The binder covers a mostly helical surface of small ribosomal subunit protein uS15, where exposed hydrophobic side chains lie among charged and polar ones, and it extends to a loop near the C-terminus. It is a nanobody, with three binding loops, CDR1 to CDR3, on a supporting framework.

Target sequence: MTTSSKEDLIKEFATKDGDTGSPEVQVALATHKILNLTLHLEQNPKDNHSRRGLLKVISKRRRIVNYLAEKDSDRYKDLIKKVNLSK

Starting nanobody: QVQLQESGGGLVQAGGSLRLSCTTSGRTSSIFYVSWFRQAPGEEREFVGAIAATGNYTDYADSVKGRFTISRDNAKNTFYLQMNSLKTEDTAVYYCAARLDPGSLSLLRRRYWGQGTQVTVSS

Structure prediction before any mutation:
């Protein structure tokens, strides 16, 4: 199914033109991967390789969000609203 | 903390169409995606499809691709399963379920279910 691509996510979360590596973009890409992995695991619950990968991405995203929270509270607040991240 | 209620089930002839609704309430802003499952008597619950809460990503089981479409209505926190070209093997209780965005392993395991709605496809 065609939905948001990686390019669309990068544009939506970019802090400036050409931004492919900011915390906001990295969180967006991680969130997309988490969605794909959780949906995959609903259909393939015994795929432990994917489950381990999912846990790694969840942890990486949390570290990036925490980093932004320490460095720039306003950007952090904006990011949390966009991704609606569960606390 | 998220409640889901299915509606729209009923009896329909093979080849017909039916639209199911899943209305969400409670902590709906935390929903990551909504899934549809179905369960025929004596069988395990089967994944049908899912839509991201943003509405920009969908996925479907092979058995329903091209016949079923999942969509949503932001203003009403309602998700739809449009079922076309129905077959007798589509007869089942259909459930919607919501999953919150996981920040930890315990949240990864959390899923909320509706009560189900019966769909019966007659020949």
């Amino acid at each position: 199914m065609t939905t948001s691509s990686k390019e669309d996510l990068i544009k939506e979360f970019a802090t400036k033109d050409g931004d492919t590596g900011s915390p906001e973009v990295q969180v967006a890409l991680a969130t997309h991967k988490i969605l794909n992995l959780t949906l995959h695991l609903e259909q393939n619950p015994k795929d432990n390789h994917s489950r381990r990968g999912l846990l790694k991405v969840i942890s990486k995203r949390r570290r990036i969000v925490n980093y932004l929270a320490e460095k720039d509270s306003d950007r952090y607040k904006d990011l949390i609203k966009k991704v609606n991240l569960s606390k | 903390q998220v409640q889901l209620q299915e509606s729209g089930g009923g009896l329909v002839q093979a080849g017909g169409s039916l639209r199911l609704s899943c209305t969400t309430s409670g902590r709906t802003s935390s929903i990551f995606y909504v899934s549809w499952f179905r369960q025929a008597p004596g069988e395990e619950r089967e994944f049908v499809g899912a839509i991201a809460a943003t509405g920009n990503y969908t996925d479907y089981a092979d058995s329903v691709k091209g016949r079923f479409t999942i969509s949503r209505d932001n203003a009403k926190n309602t998700f739809y399963l449009q079922m076309n070209s129905l077959k007798t093997e589509d007869t089942a209780v259909y459930y919607c379920a919501a999953r919150l965005d996981p920040g930890s392993l315990s949240l990864l395991r959390r899923r909320y279910w509706g009560q189900g709605t019966q769909v019966t496809v007659s020949s």

All structures and outcomes here come from computed models of the interface, not from measurement. Residues are numbered sequentially along each chain, without an antibody numbering scheme. Each step changes the running best nanobody and is compared with it, and only gains are carried forward.

## Step 1: CDR3 proline

Binder Pro102 rests against target Ile34 and Ile58, and its backbone hydrogen bonds to target Arg61. What does P102Y do?

Result: A predicted gain, and P102Y is kept. Tyr102 gives up those contacts and only grazes target Ser86 and Lys87. Binder Leu107 takes over target Ile34 and Ile58, while binder Leu108 leaves target Leu54. Removing the rigid proline may let the loop settle differently.

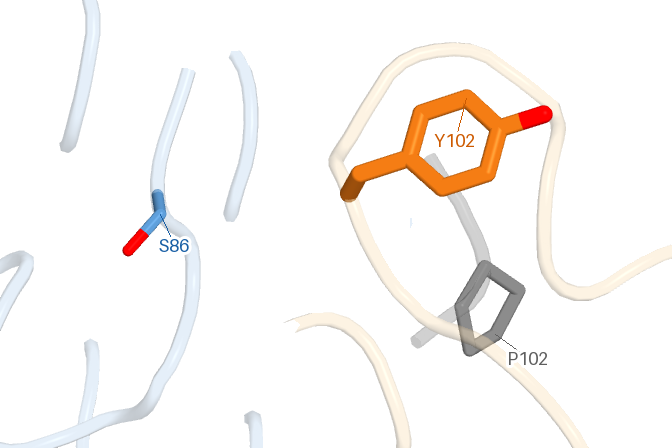
P102Y near target Ser86, with the old binder laid onto the new pose, the old side chain gray, the new one orange and target residues blue. Throughout, dashed lines are the polar contacts of just the one model drawn; the description keeps to bonds found in a majority of the models.

## Step 2: Positions 32 and 111

In CDR1, Phe32 covers target Thr31, Ile34 and Leu35, while Arg111 in CDR3 forms a salt bridge with target Glu42. How does F32S+R111W fare?

Result: The predicted loss is large, and the nanobody can no longer be placed reliably. Losing either the hydrophobic ring or the charge pair could be responsible.

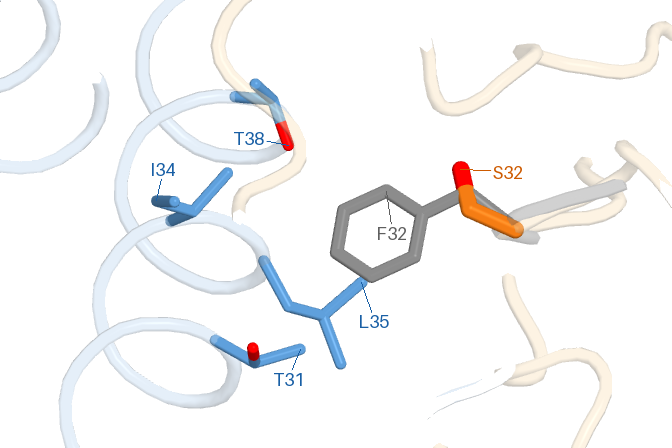
F32S laid onto the earlier pose, beside target Thr31, Ile34, Leu35 and Thr38.

## Step 3: Two tyrosines

Tyr33 in CDR1 lies across target Leu35, Thr38, Leu39 and Glu42, hydrogen bonding to the last. Tyr57 in CDR2 meets target His32 and Leu35. What follows from Y33A+Y57Q?

Result: A predicted loss. Ala33 hardly reaches target Leu35, and binder Leu107 leaves target Ile34. Gln57 contacts target Leu35 and Leu39 and hydrogen bonds to Asn36. Alanine may cover too little of the helix, though its effect is not isolated.

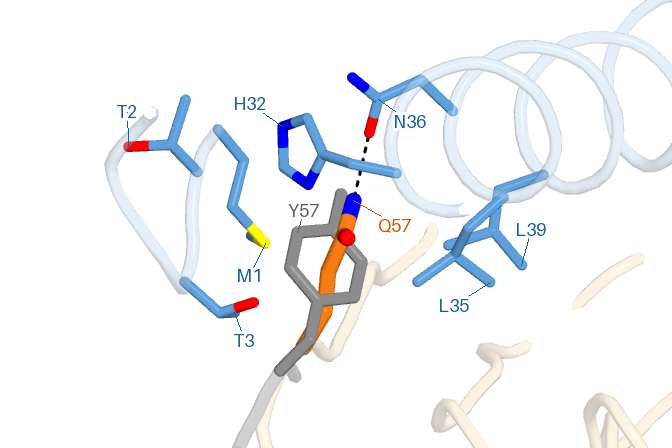
Y57Q among target residues including His32, Leu35, Asn36 and Leu39.

## Step 4: CDR3 charges

Binder Arg99 touches target Thr38, and binder Asp101 pairs with target Arg61 while leaning on Leu85. What happens with R99S+D101S?

Result: The pair brings a large predicted loss, with no dependable model of the complex. Short, neutral serines offer neither arginine's reach nor aspartate's salt bridge, and either could matter.

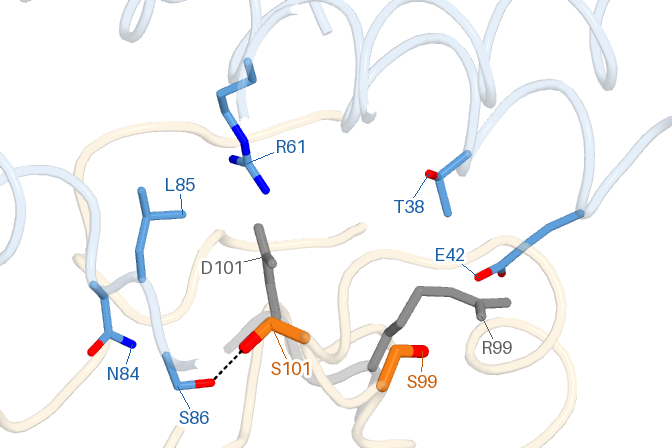
R99S+D101S with target residues including Thr38, Glu42, Arg61 and Leu85.

## Step 5: CDR2 threonine

Binder Thr54 only brushes target Lys82. How does the larger side chain of T54Y affect the design?

Result: It gives a predicted loss. Tyr54 reaches target Asn84, but binder Leu107 loses target Ile34, possibly a poor exchange of a hydrophobic contact for one at the polar edge.

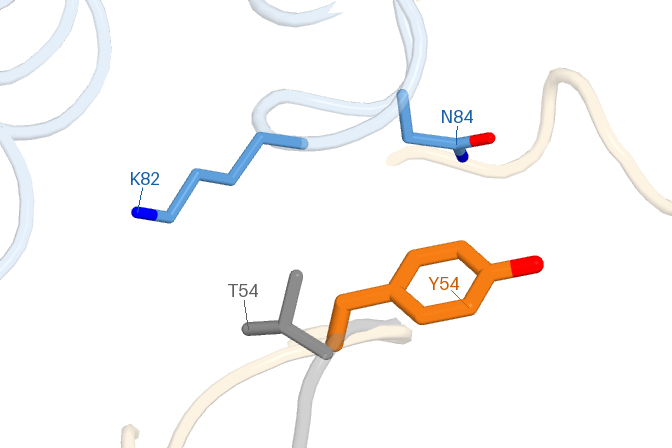
T54Y near target Lys82 and Asn84.

## Step 6: Positions 58 and 111

Thr58 in CDR2 grazes target Met1, and Arg111 in CDR3 holds its salt bridge to target Glu42. What does T58V+R111N bring?

Result: The prediction is essentially level, so the running best stays. Val58 makes a backbone-to-backbone hydrogen bond with target Thr2, and Asn111 hydrogen bonds to target Glu42. These bonds may compensate for the missing salt bridge.

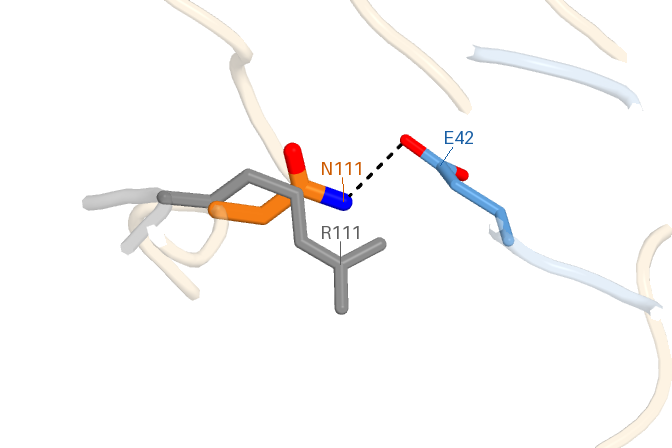
R111N beside target Glu42.

## Step 7: Near the target's N-terminus

In CDR2, Asn56 lightly touches target Met1 and Glu12, and Thr58 is just within reach of the same methionine. How does N56T+T58L compare?

Result: A loss is predicted. Thr56 skims target Thr3 and Ser4, and Leu58 finds no consistent partner. Such faint contacts do not explain the outcome.

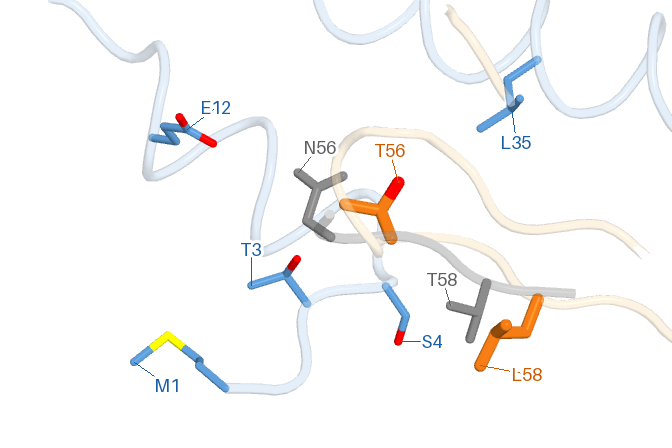
N56T+T58L with target Met1, Thr3, Ser4, Glu12 and Leu35.

## Step 8: Positions 53 and 108

Ala53 in CDR2 grazes target Asn84, while Leu108 in CDR3 sits against target Leu55. What is the effect of A53G+L108I?

Result: A predicted loss. Gly53 still brushes target Asn84, but Ile108 makes only glancing contact with target Arg51 and Leu55. Isoleucine branches closer to the backbone and may fit less well, or glycine may loosen CDR2.

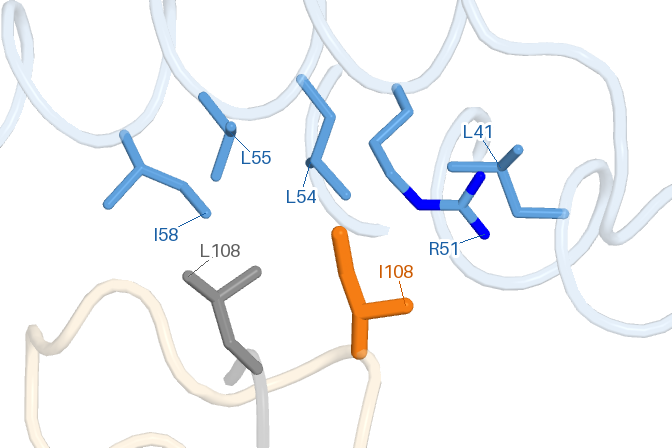
L108I near target residues including Arg51, Leu54, Leu55 and Ile58.

## Step 9: Positions 32 and 104

Binder Phe32 spans target Thr31, Ile34 and Leu35, and Ser104 in CDR3 hydrogen bonds to target Arg62. Where does F32L+S104Q lead?

Result: To a predicted loss. Leu32 retains only target Leu35, while Gln104 keeps the hydrogen bond and lies along target Arg62. Binder Tyr57 picks up target Thr2, but binder Asp101, Leu107 and Leu108 lose their packing with target Leu85, Ile34 and Leu55, respectively. Leucine may underfill the ring's space, although glutamine could also disturb CDR3.

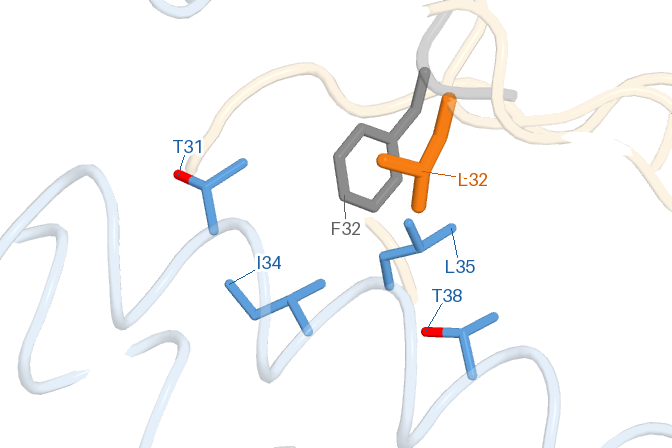
F32L facing target Thr31, Ile34, Leu35 and Thr38.

## Step 10: Two small residues

Ser29 in CDR1 hydrogen bonds through its backbone to target Asn84, and Gly55 in CDR2 has no lasting contact. What does S29L+G55I do?

Result: The outcome is a predicted loss. Leu29 keeps the backbone bond, and Ile55 meets target Leu9, Phe13, Thr31, His32 and Leu35. Binder Thr54 gains target Asn84 and binder Leu105 gains target Ile58, yet the CDR3 contacts lost in step 9 disappear again. The added bulk may shift the nanobody at the expense of its existing fit.

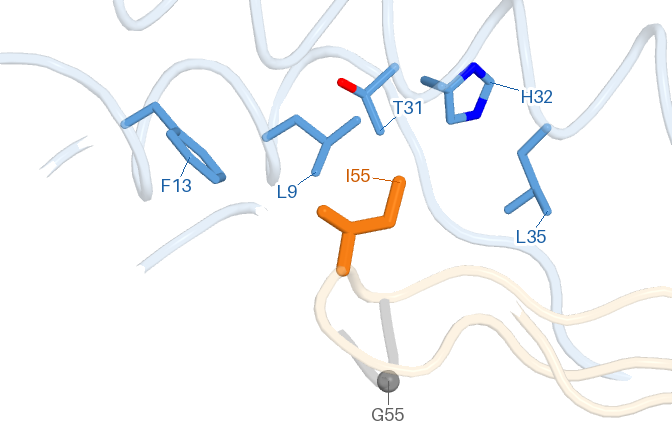
G55I with target Leu9, Phe13, Thr31, His32 and Leu35, the old binder laid onto the new pose.

## Step 11: CDR1 isoleucine

Binder Ile31 also makes a backbone hydrogen bond to target Asn84. How does I31L, a swap between isomers, turn out?

Result: A predicted loss, although Leu31 preserves the bond. The contacts offer no explanation.

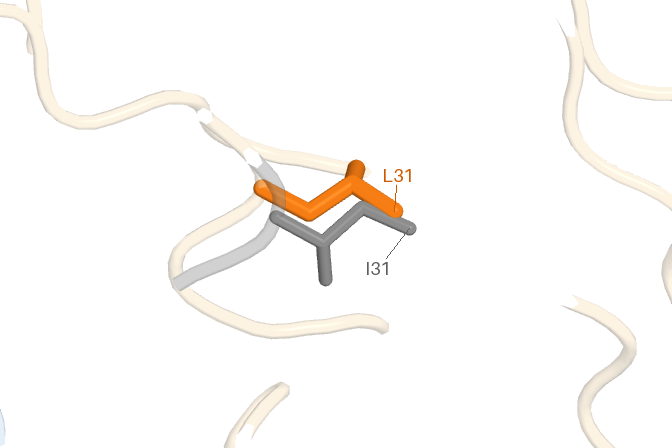
I31L, with no target residue close enough to be drawn.

## Step 12: Positions 57 and 104

Tyr57 in CDR2 rests on target His32 and Leu35, and Ser104 in CDR3 hydrogen bonds to target Arg62. What happens when Y57K+S104D introduces charge at both?

Result: A gain is predicted, and both changes join the running best. Lys57 lies against target Leu35 and Leu39, and Asp104 forms a salt bridge with target Lys87. Binder Leu105 gains target Leu55 and Ile58, while binder Leu107 and Arg111 lose packing with target Ile34 and Glu42, respectively. Aspartate plausibly suits its basic surroundings, and lysine's hydrocarbon stem the leucines, but neither change is tested alone.

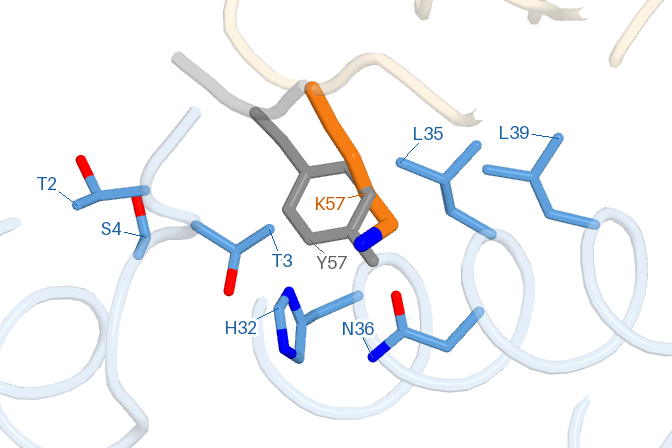
Y57K among target residues including His32, Leu35, Asn36 and Leu39.

## Step 13: Positions 33 and 52

Tyr33 in CDR1 still covers target Leu35, Thr38, Leu39 and Glu42, with its hydrogen bond to the glutamate. Ala52 in CDR2 touches target Leu35. How does Y33T+A52S fare?

Result: A predicted gain makes this the running best. Thr33 contacts only target Leu39, and Ser52 stays on target Leu35. Binder Arg99 now lies against target Glu42, while binder Asp59 loses its hydrogen bond to target Gln43. Threonine may make room for the arginine while keeping a contact that alanine lacks in step 3, though A52S may contribute too.

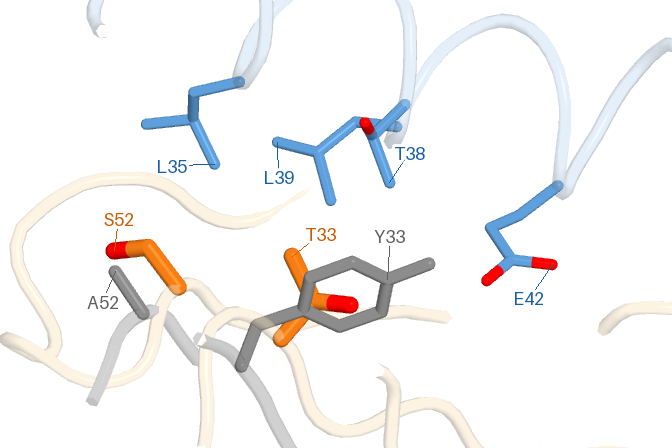
Y33T+A52S beside target Leu35, Thr38, Leu39 and Glu42.

## Step 14: CDR3 tyrosine

Binder Tyr102 now only skims target Leu85. What does Y102V do?

Result: Little difference is predicted, and tyrosine stays. Val102 touches target Leu85 just as lightly. This suggests that the gain in step 1 owes more to removing proline than to adding a ring.

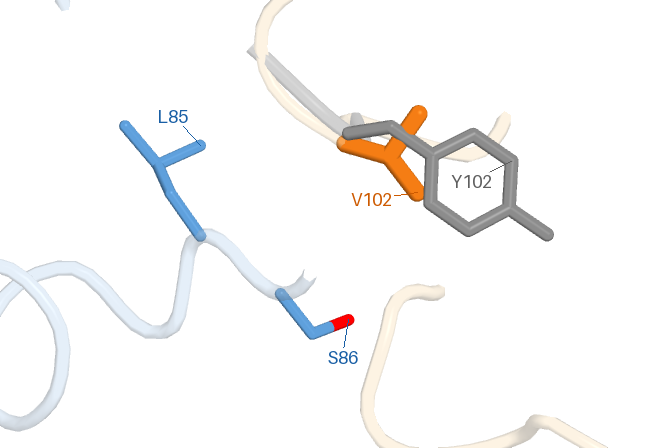
Y102V near target Leu85 and Ser86.

## Step 15: A CDR1 pair

Binder Phe32 sits on target Thr31, Ile34 and Leu35, and binder Ser35 just reaches target Glu42. What follows from F32L+S35D?

Result: A large predicted loss leaves the binding arrangement uncertain. Aspartate may be repelled by target Glu42, compounding any cost of the smaller side chain at binder position 32.

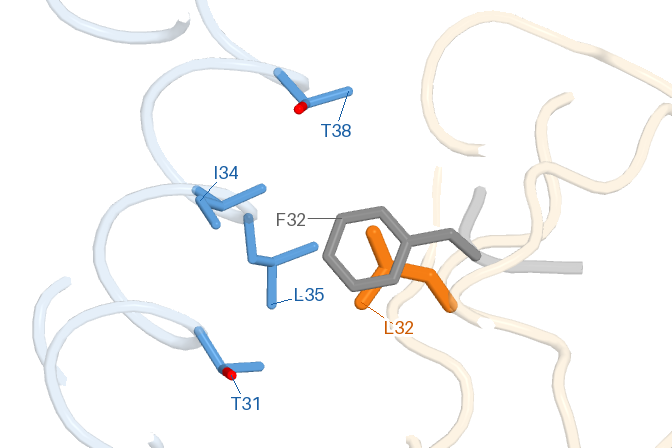
F32L with target Thr31, Ile34, Leu35 and Thr38.

## Step 16: Positions 52 and 99

Ser52 in CDR2 contacts target Leu35, and Arg99 in CDR3 now has a salt bridge with target Glu42. How does S52V+R99S compare?

Result: The design suffers a large predicted loss and has no reliable placement. R99S also appears in step 4, which points toward the arginine, although a second change accompanies it both times.

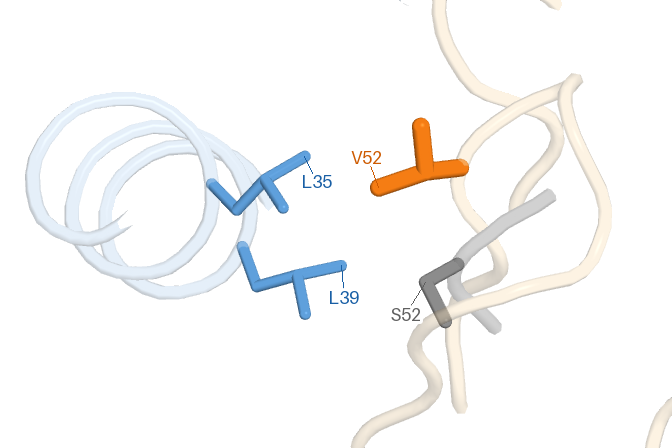
S52V beside target Leu35 and Leu39.

## Step 17: Positions 35 and 104

Ser35 in CDR1 grazes target Glu42, and Asp104 in CDR3 now only brushes target Ile58 and Arg62. What does S35K+D104A bring?

Result: A large loss is predicted, and the model is too uncertain to show new contacts. Lysine could in principle pair with target Glu42, but it may be too long for this site. Removing aspartate from a basic neighborhood may also hurt.

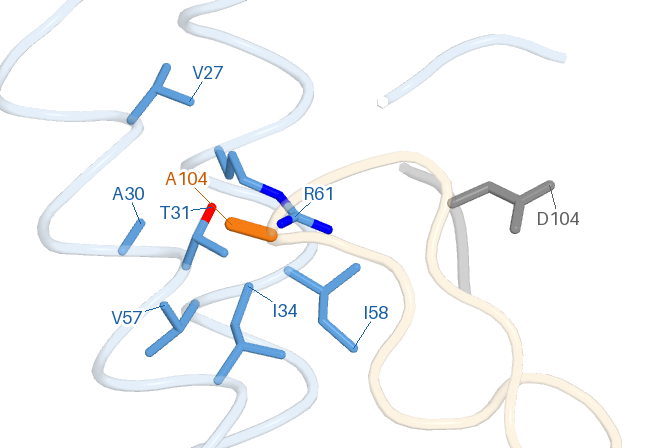
D104A laid onto the earlier pose, with target residues including Ile34, Ile58 and Arg61.

## What this target wants

The best design overall comes from step 13 and carries Y33T+A52S+Y57K+P102Y+S104D. It shows a large predicted gain over the start, with a confidently modelled interface.

Final nanobody: QVQLQESGGGLVQAGGSLRLSCTTSGRTSSIFTVSWFRQAPGEEREFVGAISATGNKTDYADSVKGRFTISRDNAKNTFYLQMNSLKTEDTAVYYCAARLDYGDLSLLRRRYWGQGTQVTVSS

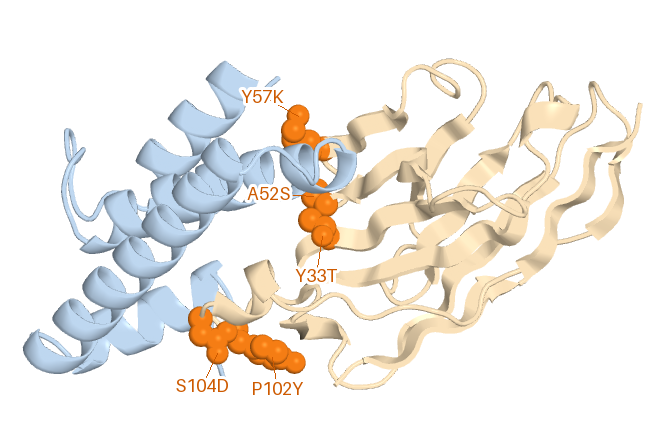
The whole final complex, with the target pale blue, the binder pale orange and side chains that differ from the start as orange spheres.

The predictions favor hydrophobic cover for the target's helices. The aromatic ring of binder Phe32 spans target Thr31, Ile34 and Leu35, and every paired change that replaces it loses. Binder Leu105, Leu107 and Leu108 cover target Leu54, Leu55 and Ile58, in a loop that appears to do better without proline at position 102.

Around these patches, the models favor complementary charge: binder Arg99 and Arg111 at target Glu42, and binder Asp101 at target Arg61. Of the two arginines, Arg111 looks more replaceable, since asparagine is tolerated alongside T58V. Binder Thr33 with Ser52, and Lys57 with Asp104, are favored as pairs. Framework Phe47 against target Glu42 and Gln43, and the backbone of binder Ser29 at target Asn84, complete the interface.

The predictions discourage shrinking binder Phe32, stripping the charges from binder Arg99 and Asp101, or placing either charge at binder position 35, though all of this rests on paired changes. Extra bulk at binder positions 54 and 55 also accompanies predicted losses, so a new contact should be weighed against those it displaces.